Client: The target is the putative ribosomal protein YlxQ from Clostridia: MNNMKNIYSLLGISQKAGKVVSGETKTEWAVRRGKVNLVIIAADSSENTIKKFITLCQNYNVEYRVFGEKDKIGHSIGKNRRAVIAISDPNLTKVIIAKIDSKQFC

The starting binder is a 125-residue nanobody: QVQLVETGGGLVQTGGSLRLSCKASGRTAHVLVMGWFRQAPGKERDFVAKIILVLDETTYADSVKGRFTISRDNASNMVYLLMNNLKPEDTAVYYCAASRYITINMPSPSQYDYWGQGTQVTVSS

Backbone model:
């Protein structure tokens, strides 16, 4: 599962670069304002949260992925549990998406 | 873990119809996507259709659009593939697949966590 560890590490790098918005309220605002390139929704989030953010991203033409766990996402960026985060950098987005999309989930 | 069991395969004449069923059991609460793939002899396992369960959003391979319909019954954890106007080139083993994650497009078998054993569909001339 090296790709899972690499994805969480990229989230940490993104946070150190000042390129992460975290939390449901801040992320929703950032999507509506066109400030983010990728939204990551934790796969263990409630069904209502997942549906809300997928629909939001679709409406605003923002890339999204449902991936990972709240605890691990939060930990990767030095915070508590996070159901939703966003990446505000096009280059980091491309690398993160490539890692997520190439991953064999098991 | 999640187990997937396909039923409904068989022999059908060109122009005919079949409905495949996939029952998901086990720890299904986090299954977010279910789909169908098929594999003809000597070929790779190819995408057929998927449904994002929380949205009821469906996607189809171009080769089956207008002929095949994916649907689900949330109460029974069932996903169906209704196959109409079947052609000999639809002959394949059909596999149900499921994922705990959503990535865009999801055309690759490697993006799915769980697989059924497959059911044979044979379309005769």
């Amino acid at each position: 599962m090296n790709n899972m560890k690499n994805i969480y590490s990229l989230l940490g790098i993104s946070q150190k670069a000042g390129k992460v918005v975290s939390g449901e309220t801040k992320t929703e605002w950032a999507v509506r304002r066109g400030k983010v390139n990728l939204v990551i929704i934790a796969a263990d989030s409630s069904e209502n949260t997942i549906k809300k953010f997928i629909t939001l991203c679709q409406n605003y033409n923002v890339e999204y992925r449902v991936f990972g766990e709240k605890d691990k996402i939060g930990h990767s960026i030095g915070k508590n549990r996070r159901a939703v985060i966003a990446i505000s950098d096009p280059n980091l987005t491309k690398v993160i998406i490539a890692k997520i999309d190439s991953k064999q989930f098991c | 873990q999640v187990q997937l069991v396909e039923t409904g395969g068989g022999l059908v004449q060109t122009g005919g119809s079949l409905r495949l069923s996939c029952k998901a059991s086990g720890r299904t609460a986090h299954v977010l996507v279910m789909g169908w793939f098929r594999q003809a002899p000597g070929k790779e396992r190819d995408f057929v259709a998927k449904i994002i369960l929380v949205l009821d959003e469906t996607t189809y391979a171009d080769s089956v659009k207008g002929r095949f319909t994916i649907s689900r019954d949330n109460a029974s954890n069932m996903v169906y593939l209704l196959m109409n106007n079947l052609k000999p080139e639809d002959t394949a083993v059909y596999y149900c697949a499921a994922s705990r994650y959503i990535t865009i497009n999801m055309p690759s078998p490697s993006q799915y966590d769980y697989w059924g054993q497959g059911t044979q569909v044979t379309v005769s001339s």

Where do they meet?

Consultant: At a target strand, Tyr64 to Phe67, and nearby helices and loops. The nanobody's CDR3 covers the strand and reaches target Ile100, Asp101 and Phe105. CDR2 lies against the helix spanning Glu47 to Gln58, and CDR1 meets Asp44, Ile50 and Val66. Numbering is sequential along each chain, not an antibody scheme. All structures and binding effects here are computed, not measured.

Client: The first round edits the binder with Val54His + Ser99Tyr. Val54, in CDR2, rests against target Glu47 and Lys51; Ser99, in CDR3, has no steady contact. Is the predicted effect enhancing, neutral or detrimental?

Consultant: Detrimental, and the model cannot place the binder reliably. Both side chains grow, so crowding is plausible, but neither edit can be singled out.

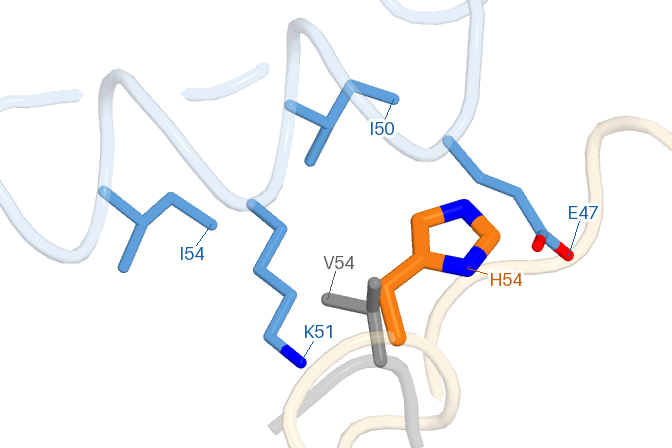
Val54His near target Glu47, Ile50, Lys51 and Ile54, with the old side chain gray, the new one orange and target residues blue. Dashes in these pictures mark polar contacts in a single prediction; the discussion ignores those that don't recur across predictions.

Client: Thr103, in CDR3, sits against target Ile100, Asp101 and Phe105. Would Thr103Val lose grip?

Consultant: Yes, its predicted grip loosens, and its position becomes uncertain. Valine has nearly the same shape, so the lost hydroxyl may matter in this version of the loop, though the contacts don't show how.

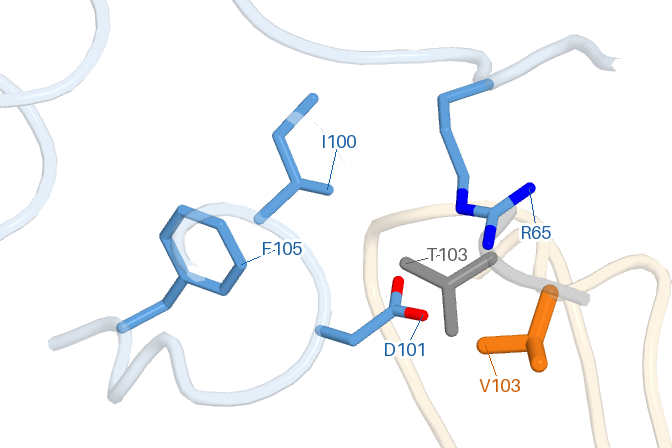
Thr103Val with target Arg65, Ile100, Asp101 and Phe105.

Client: Gln111, in CDR3, hydrogen-bonds to the backbone of target Asp101. Does Gln111Asp weaken binding?

Consultant: It is predicted to, and no trustworthy pose emerges. Aspartate is shorter and cannot donate a hydrogen bond, so it probably forfeits a link this design uses.

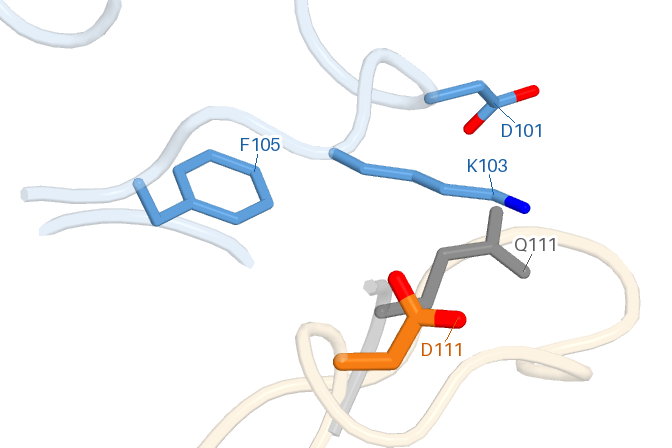
Gln111Asp with target Asp101, Lys103 and Phe105.

Client: Ser108, in CDR3, makes no lasting target contact. Which way does affinity move with Ser108Arg?

Consultant: Predicted affinity stays about level. Arginine reaches the backbone of target Asp101 with a hydrogen bond, but restraining a long, flexible side chain may cost what the bond earns.

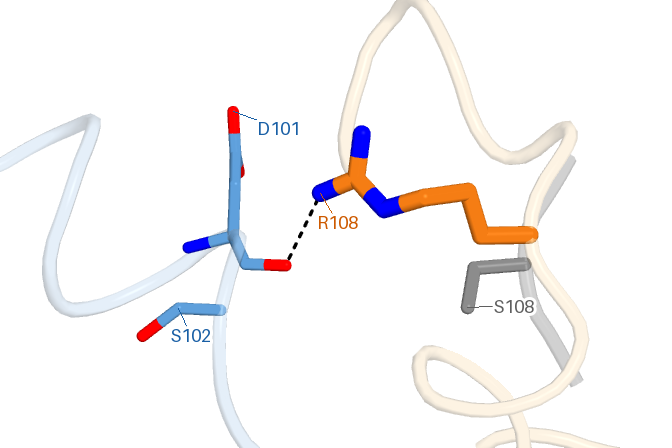
Ser108Arg with target Asp101 and Ser102.

Client: How would you classify Ile102Phe + Thr103Asn? In CDR3, Ile102 lies against target Val66 and pairs with it backbone to backbone, while Thr103 touches target Ile100, Asp101 and Phe105.

Consultant: Strongly detrimental in the prediction, with no dependable placement. Both edits remove beta-branched residues, which favor extended backbones, so the strand pairing may suffer. Their separate shares are unknown.

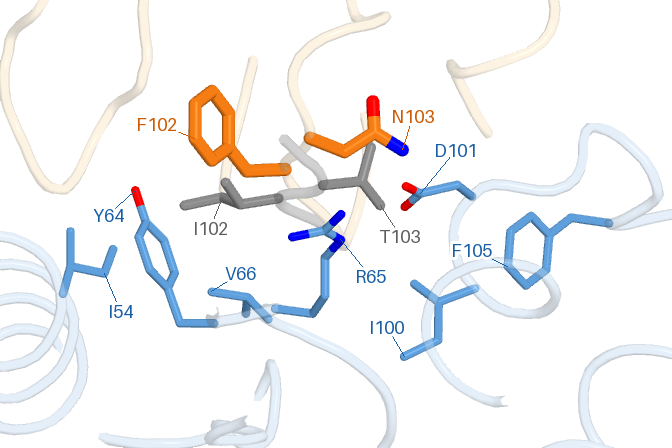
Ile102Phe + Thr103Asn with target Ile54, Tyr64, Arg65, Val66, Ile100, Asp101 and Phe105.

Client: Ser110, in CDR3, only grazes target Lys103, Gln104 and Phe105. Would Ser110Ala loosen the hold?

Consultant: No, the modelled hold is about the same. Alanine still brushes target Lys103, and the hydroxyl seems dispensable.

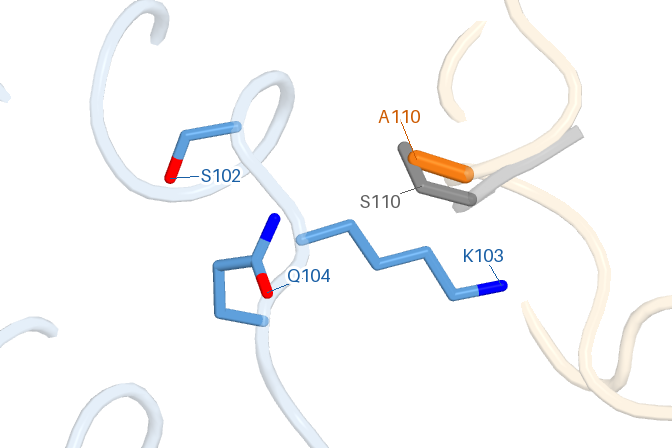
Ser110Ala with target Ser102, Lys103 and Gln104.

Client: Does Ser110Gly, removing that lightly touching side chain altogether, weaken binding?

Consultant: No, predicted binding looks unaffected. Glycine skims target Lys103 and Gln104, which suggests that this edge of the interface asks little of a side chain.

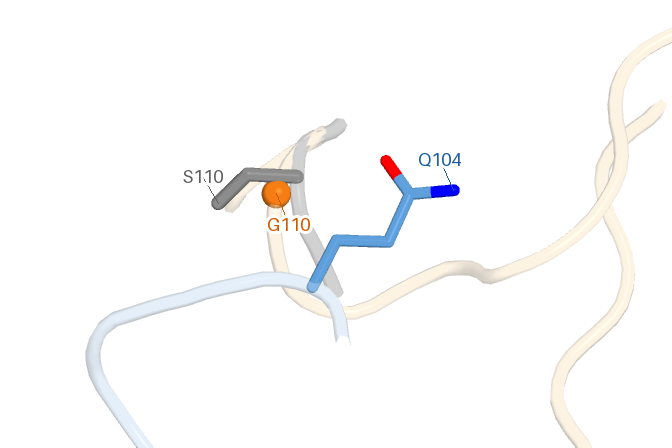
Ser110Gly with target Gln104.

Client: Ile52, in CDR2, has only glancing contact with target Tyr64. Where does Ile52Trp take affinity?

Consultant: Sharply downward in the model, which no longer settles on a pose. Light contact need not mean spare room: tryptophan may collide with the target or displace the binder's own loops.

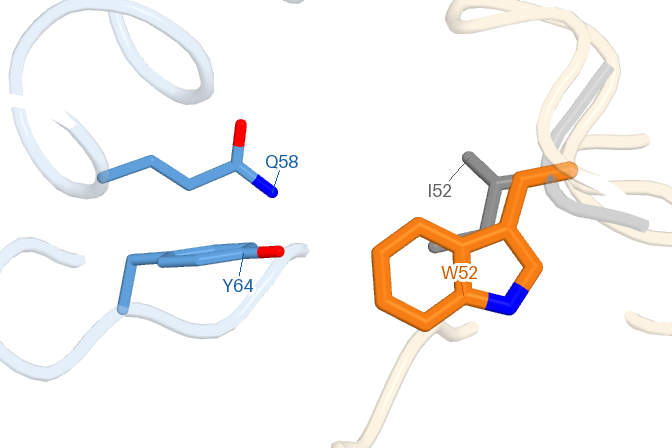
Ile52Trp with target Gln58 and Tyr64.

Client: Arg100, in CDR3, just reaches target Ala43 and Cys106. Is Arg100Lys enhancing, neutral or detrimental?

Consultant: Neutral, by the prediction. Lysine keeps the positive charge and a faint touch on target Ala43, so arginine's particular head group appears unnecessary.

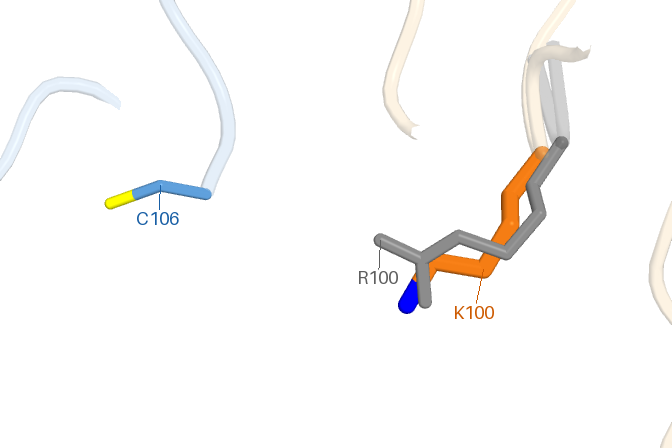
Arg100Lys with target Cys106.

Client: Ile104, in CDR3, leans on target Arg65. Would the Ile104Ala variant lose grip?

Consultant: No, its predicted grip tightens greatly, and it replaces the starting design as the incumbent. The contact with target Arg65 goes, and Ala104's backbone hydrogen-bonds to target Asp101. A bulky hydrophobic group probably suits this charged patch poorly, and trimming it may let the loop settle closer.

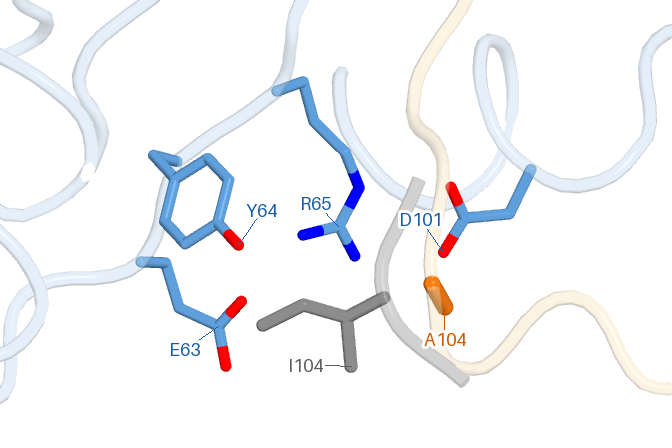
Ile104Ala with target Glu63, Tyr64, Arg65 and Asp101.

Client: With Ala104 in place, Ser108 still has no steady target partner. Does Ser108Arg weaken binding here?

Consultant: No, computed binding hardly changes, so serine stays. Arginine again bonds to the backbone of target Asp101, and again the extra bond brings no clear benefit.

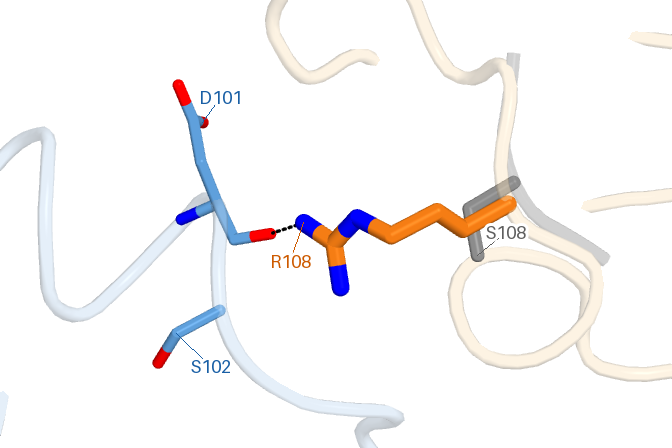
Ser108Arg with target Asp101 and Ser102.

Client: Ile102 retains its backbone pairing and side-chain contact with target Val66. Which direction does affinity take with Ile102His?

Consultant: Steeply downward, the model predicts, and the binding arrangement is unresolved. This time position 102 changes alone. A polar ring likely fits poorly against valine, and like phenylalanine earlier, histidine lacks isoleucine's branched shape.

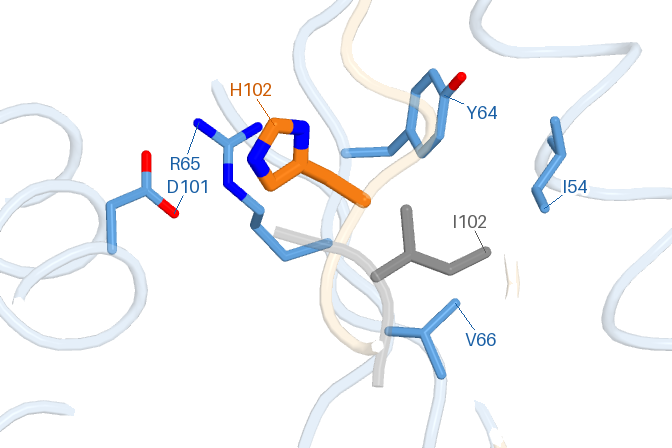
Ile102His with target Ile54, Tyr64, Arg65, Val66 and Asp101.

Client: Tyr101, in CDR3, nestles against target Ala43, Phe67 and Phe105. How do you classify Tyr101His?

Consultant: As neutral in the model, so tyrosine remains. Histidine keeps both target phenylalanines but loses Ala43, while binder His30 regains contact with target Asp44. A smaller flat ring apparently serves this aromatic patch about as well.

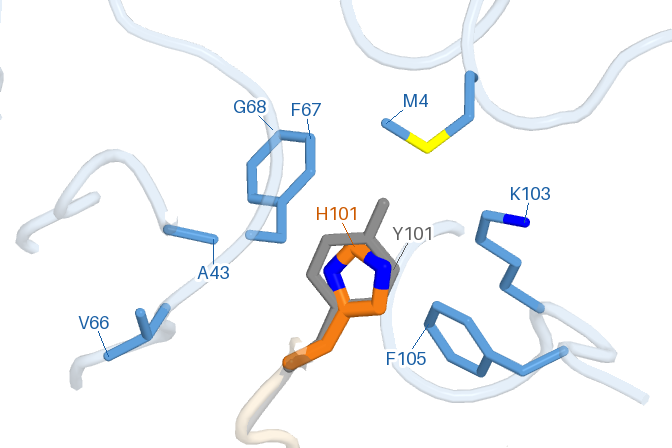
Tyr101His with target Met4, Ala43, Val66, Phe67, Gly68, Lys103 and Phe105.

Client: Pro107, in CDR3, has no persistent contact with the target. Would Pro107Thr cost any grip?

Consultant: No, the predicted grip tightens, and the edit joins Ala104 in the incumbent. Threonine makes no steady contact either, but binder Ile102 now meets target Tyr64, and binder Ser110 meets target Lys103. Releasing proline's backbone constraint may let the loop fit better.

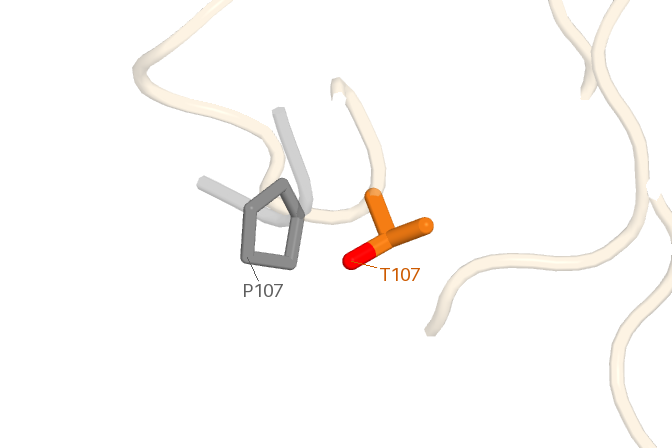
Pro107Thr, with no target residue close enough to be drawn.

Client: Leu32, in CDR1, now rests on target Val66. Does Leu32Phe weaken binding?

Consultant: Yes, in the prediction it does. Phenylalanine touches target Ala43 and Ile50 as well as Val66, and binder Ala104's backbone bond to target Asp101 reappears, but binder Ser110 loses target Lys103. The larger ring may shift the binder's seating, so that wider contact yields a poorer fit.

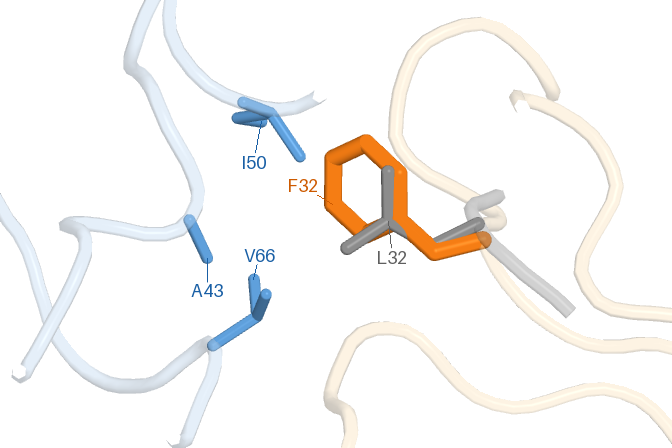
Leu32Phe with target Ala43, Ile50 and Val66.

Client: Which way does affinity go with Leu32Asn + Thr103Val? Leu32 touches target Val66, and Thr103 currently touches target Ile100 and Phe105.

Consultant: Upward, as modelled, and both edits enter the incumbent. Asn32 hydrogen-bonds to the backbone of target Ala43, and Val103 keeps only target Ile100. Binder Tyr101 adds target Met4, Val66 and Gly68, while binder Ile102 loses target Tyr64.

A compact polar residue at 32 may anchor CDR1 while leaving Tyr101 room. Still, neither edit can take the credit alone. Thr103Val did worse on the starting design, so either its context has changed its effect or Asn32 outweighs its cost.

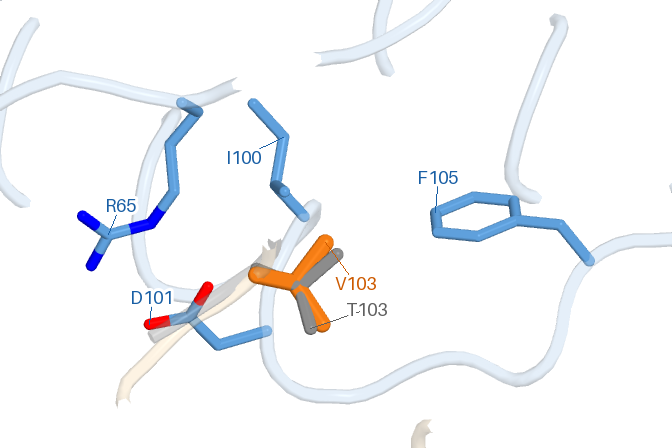
Thr103Val with target Arg65, Ile100, Asp101 and Phe105.

Client: In this incumbent, Gln111 has no steady target contact. Is Gln111Asp enhancing, neutral or detrimental?

Consultant: Neutral in the prediction, so glutamine stays. Aspartate lies against target Lys103 and forms a salt bridge with it, while binder Tyr101 loses target Met4. Exposed salt bridges often earn little, because water already satisfies both charges. The same edit probably hurt earlier because glutamine then had a hydrogen bond to lose.

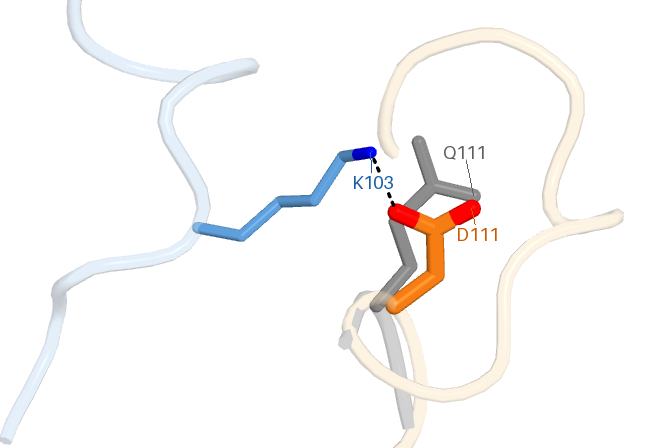
Gln111Asp with target Lys103.

Client: Which design is best overall?

Consultant: The one carrying Leu32Asn + Thr103Val + Ile104Ala + Pro107Thr. It is predicted to bind far better than the start, with a confidently modelled interface. Its sequence is: QVQLVETGGGLVQTGGSLRLSCKASGRTAHVNVMGWFRQAPGKERDFVAKIILVLDETTYADSVKGRFTISRDNASNMVYLLMNNLKPEDTAVYYCAASRYIVANMTSPSQYDYWGQGTQVTVSS

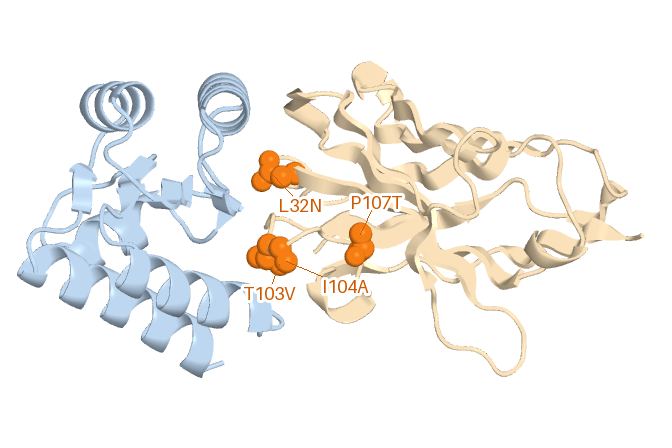
The whole final complex, with the target pale blue, the binder pale orange and side chains that differ from the start as orange spheres.

Client: What does this target want from a binder?

Consultant: The predictions favor a CDR3 that fits closely along the target strand. They prefer branched, hydrophobic Ile102, paired with target Val66, and a ring at binder position 101, tyrosine or histidine, against target Phe67 and Phe105. Small Ala104 allows a backbone bond to target Asp101, and threonine beats proline at binder position 107, apparently indirectly. Val103 against target Ile100 is supported only together with Asn32, which bonds to the backbone of target Ala43.

Around that core, binder His30 meets target Asp44, binder Val54 and Leu55 cover the target helix from Glu47 to Ile54, and binder Glu57 hydrogen-bonds to target Gln58, though none of these was varied alone.

The predictions argue against large rings at binder positions 32 and 52, histidine at 102 and isoleucine's bulk at 104. They show little reward for adding peripheral polar contacts at 108 or 111, or for the edits tried at 100 and 110. They favor a well-seated loop over simply touching more of the target.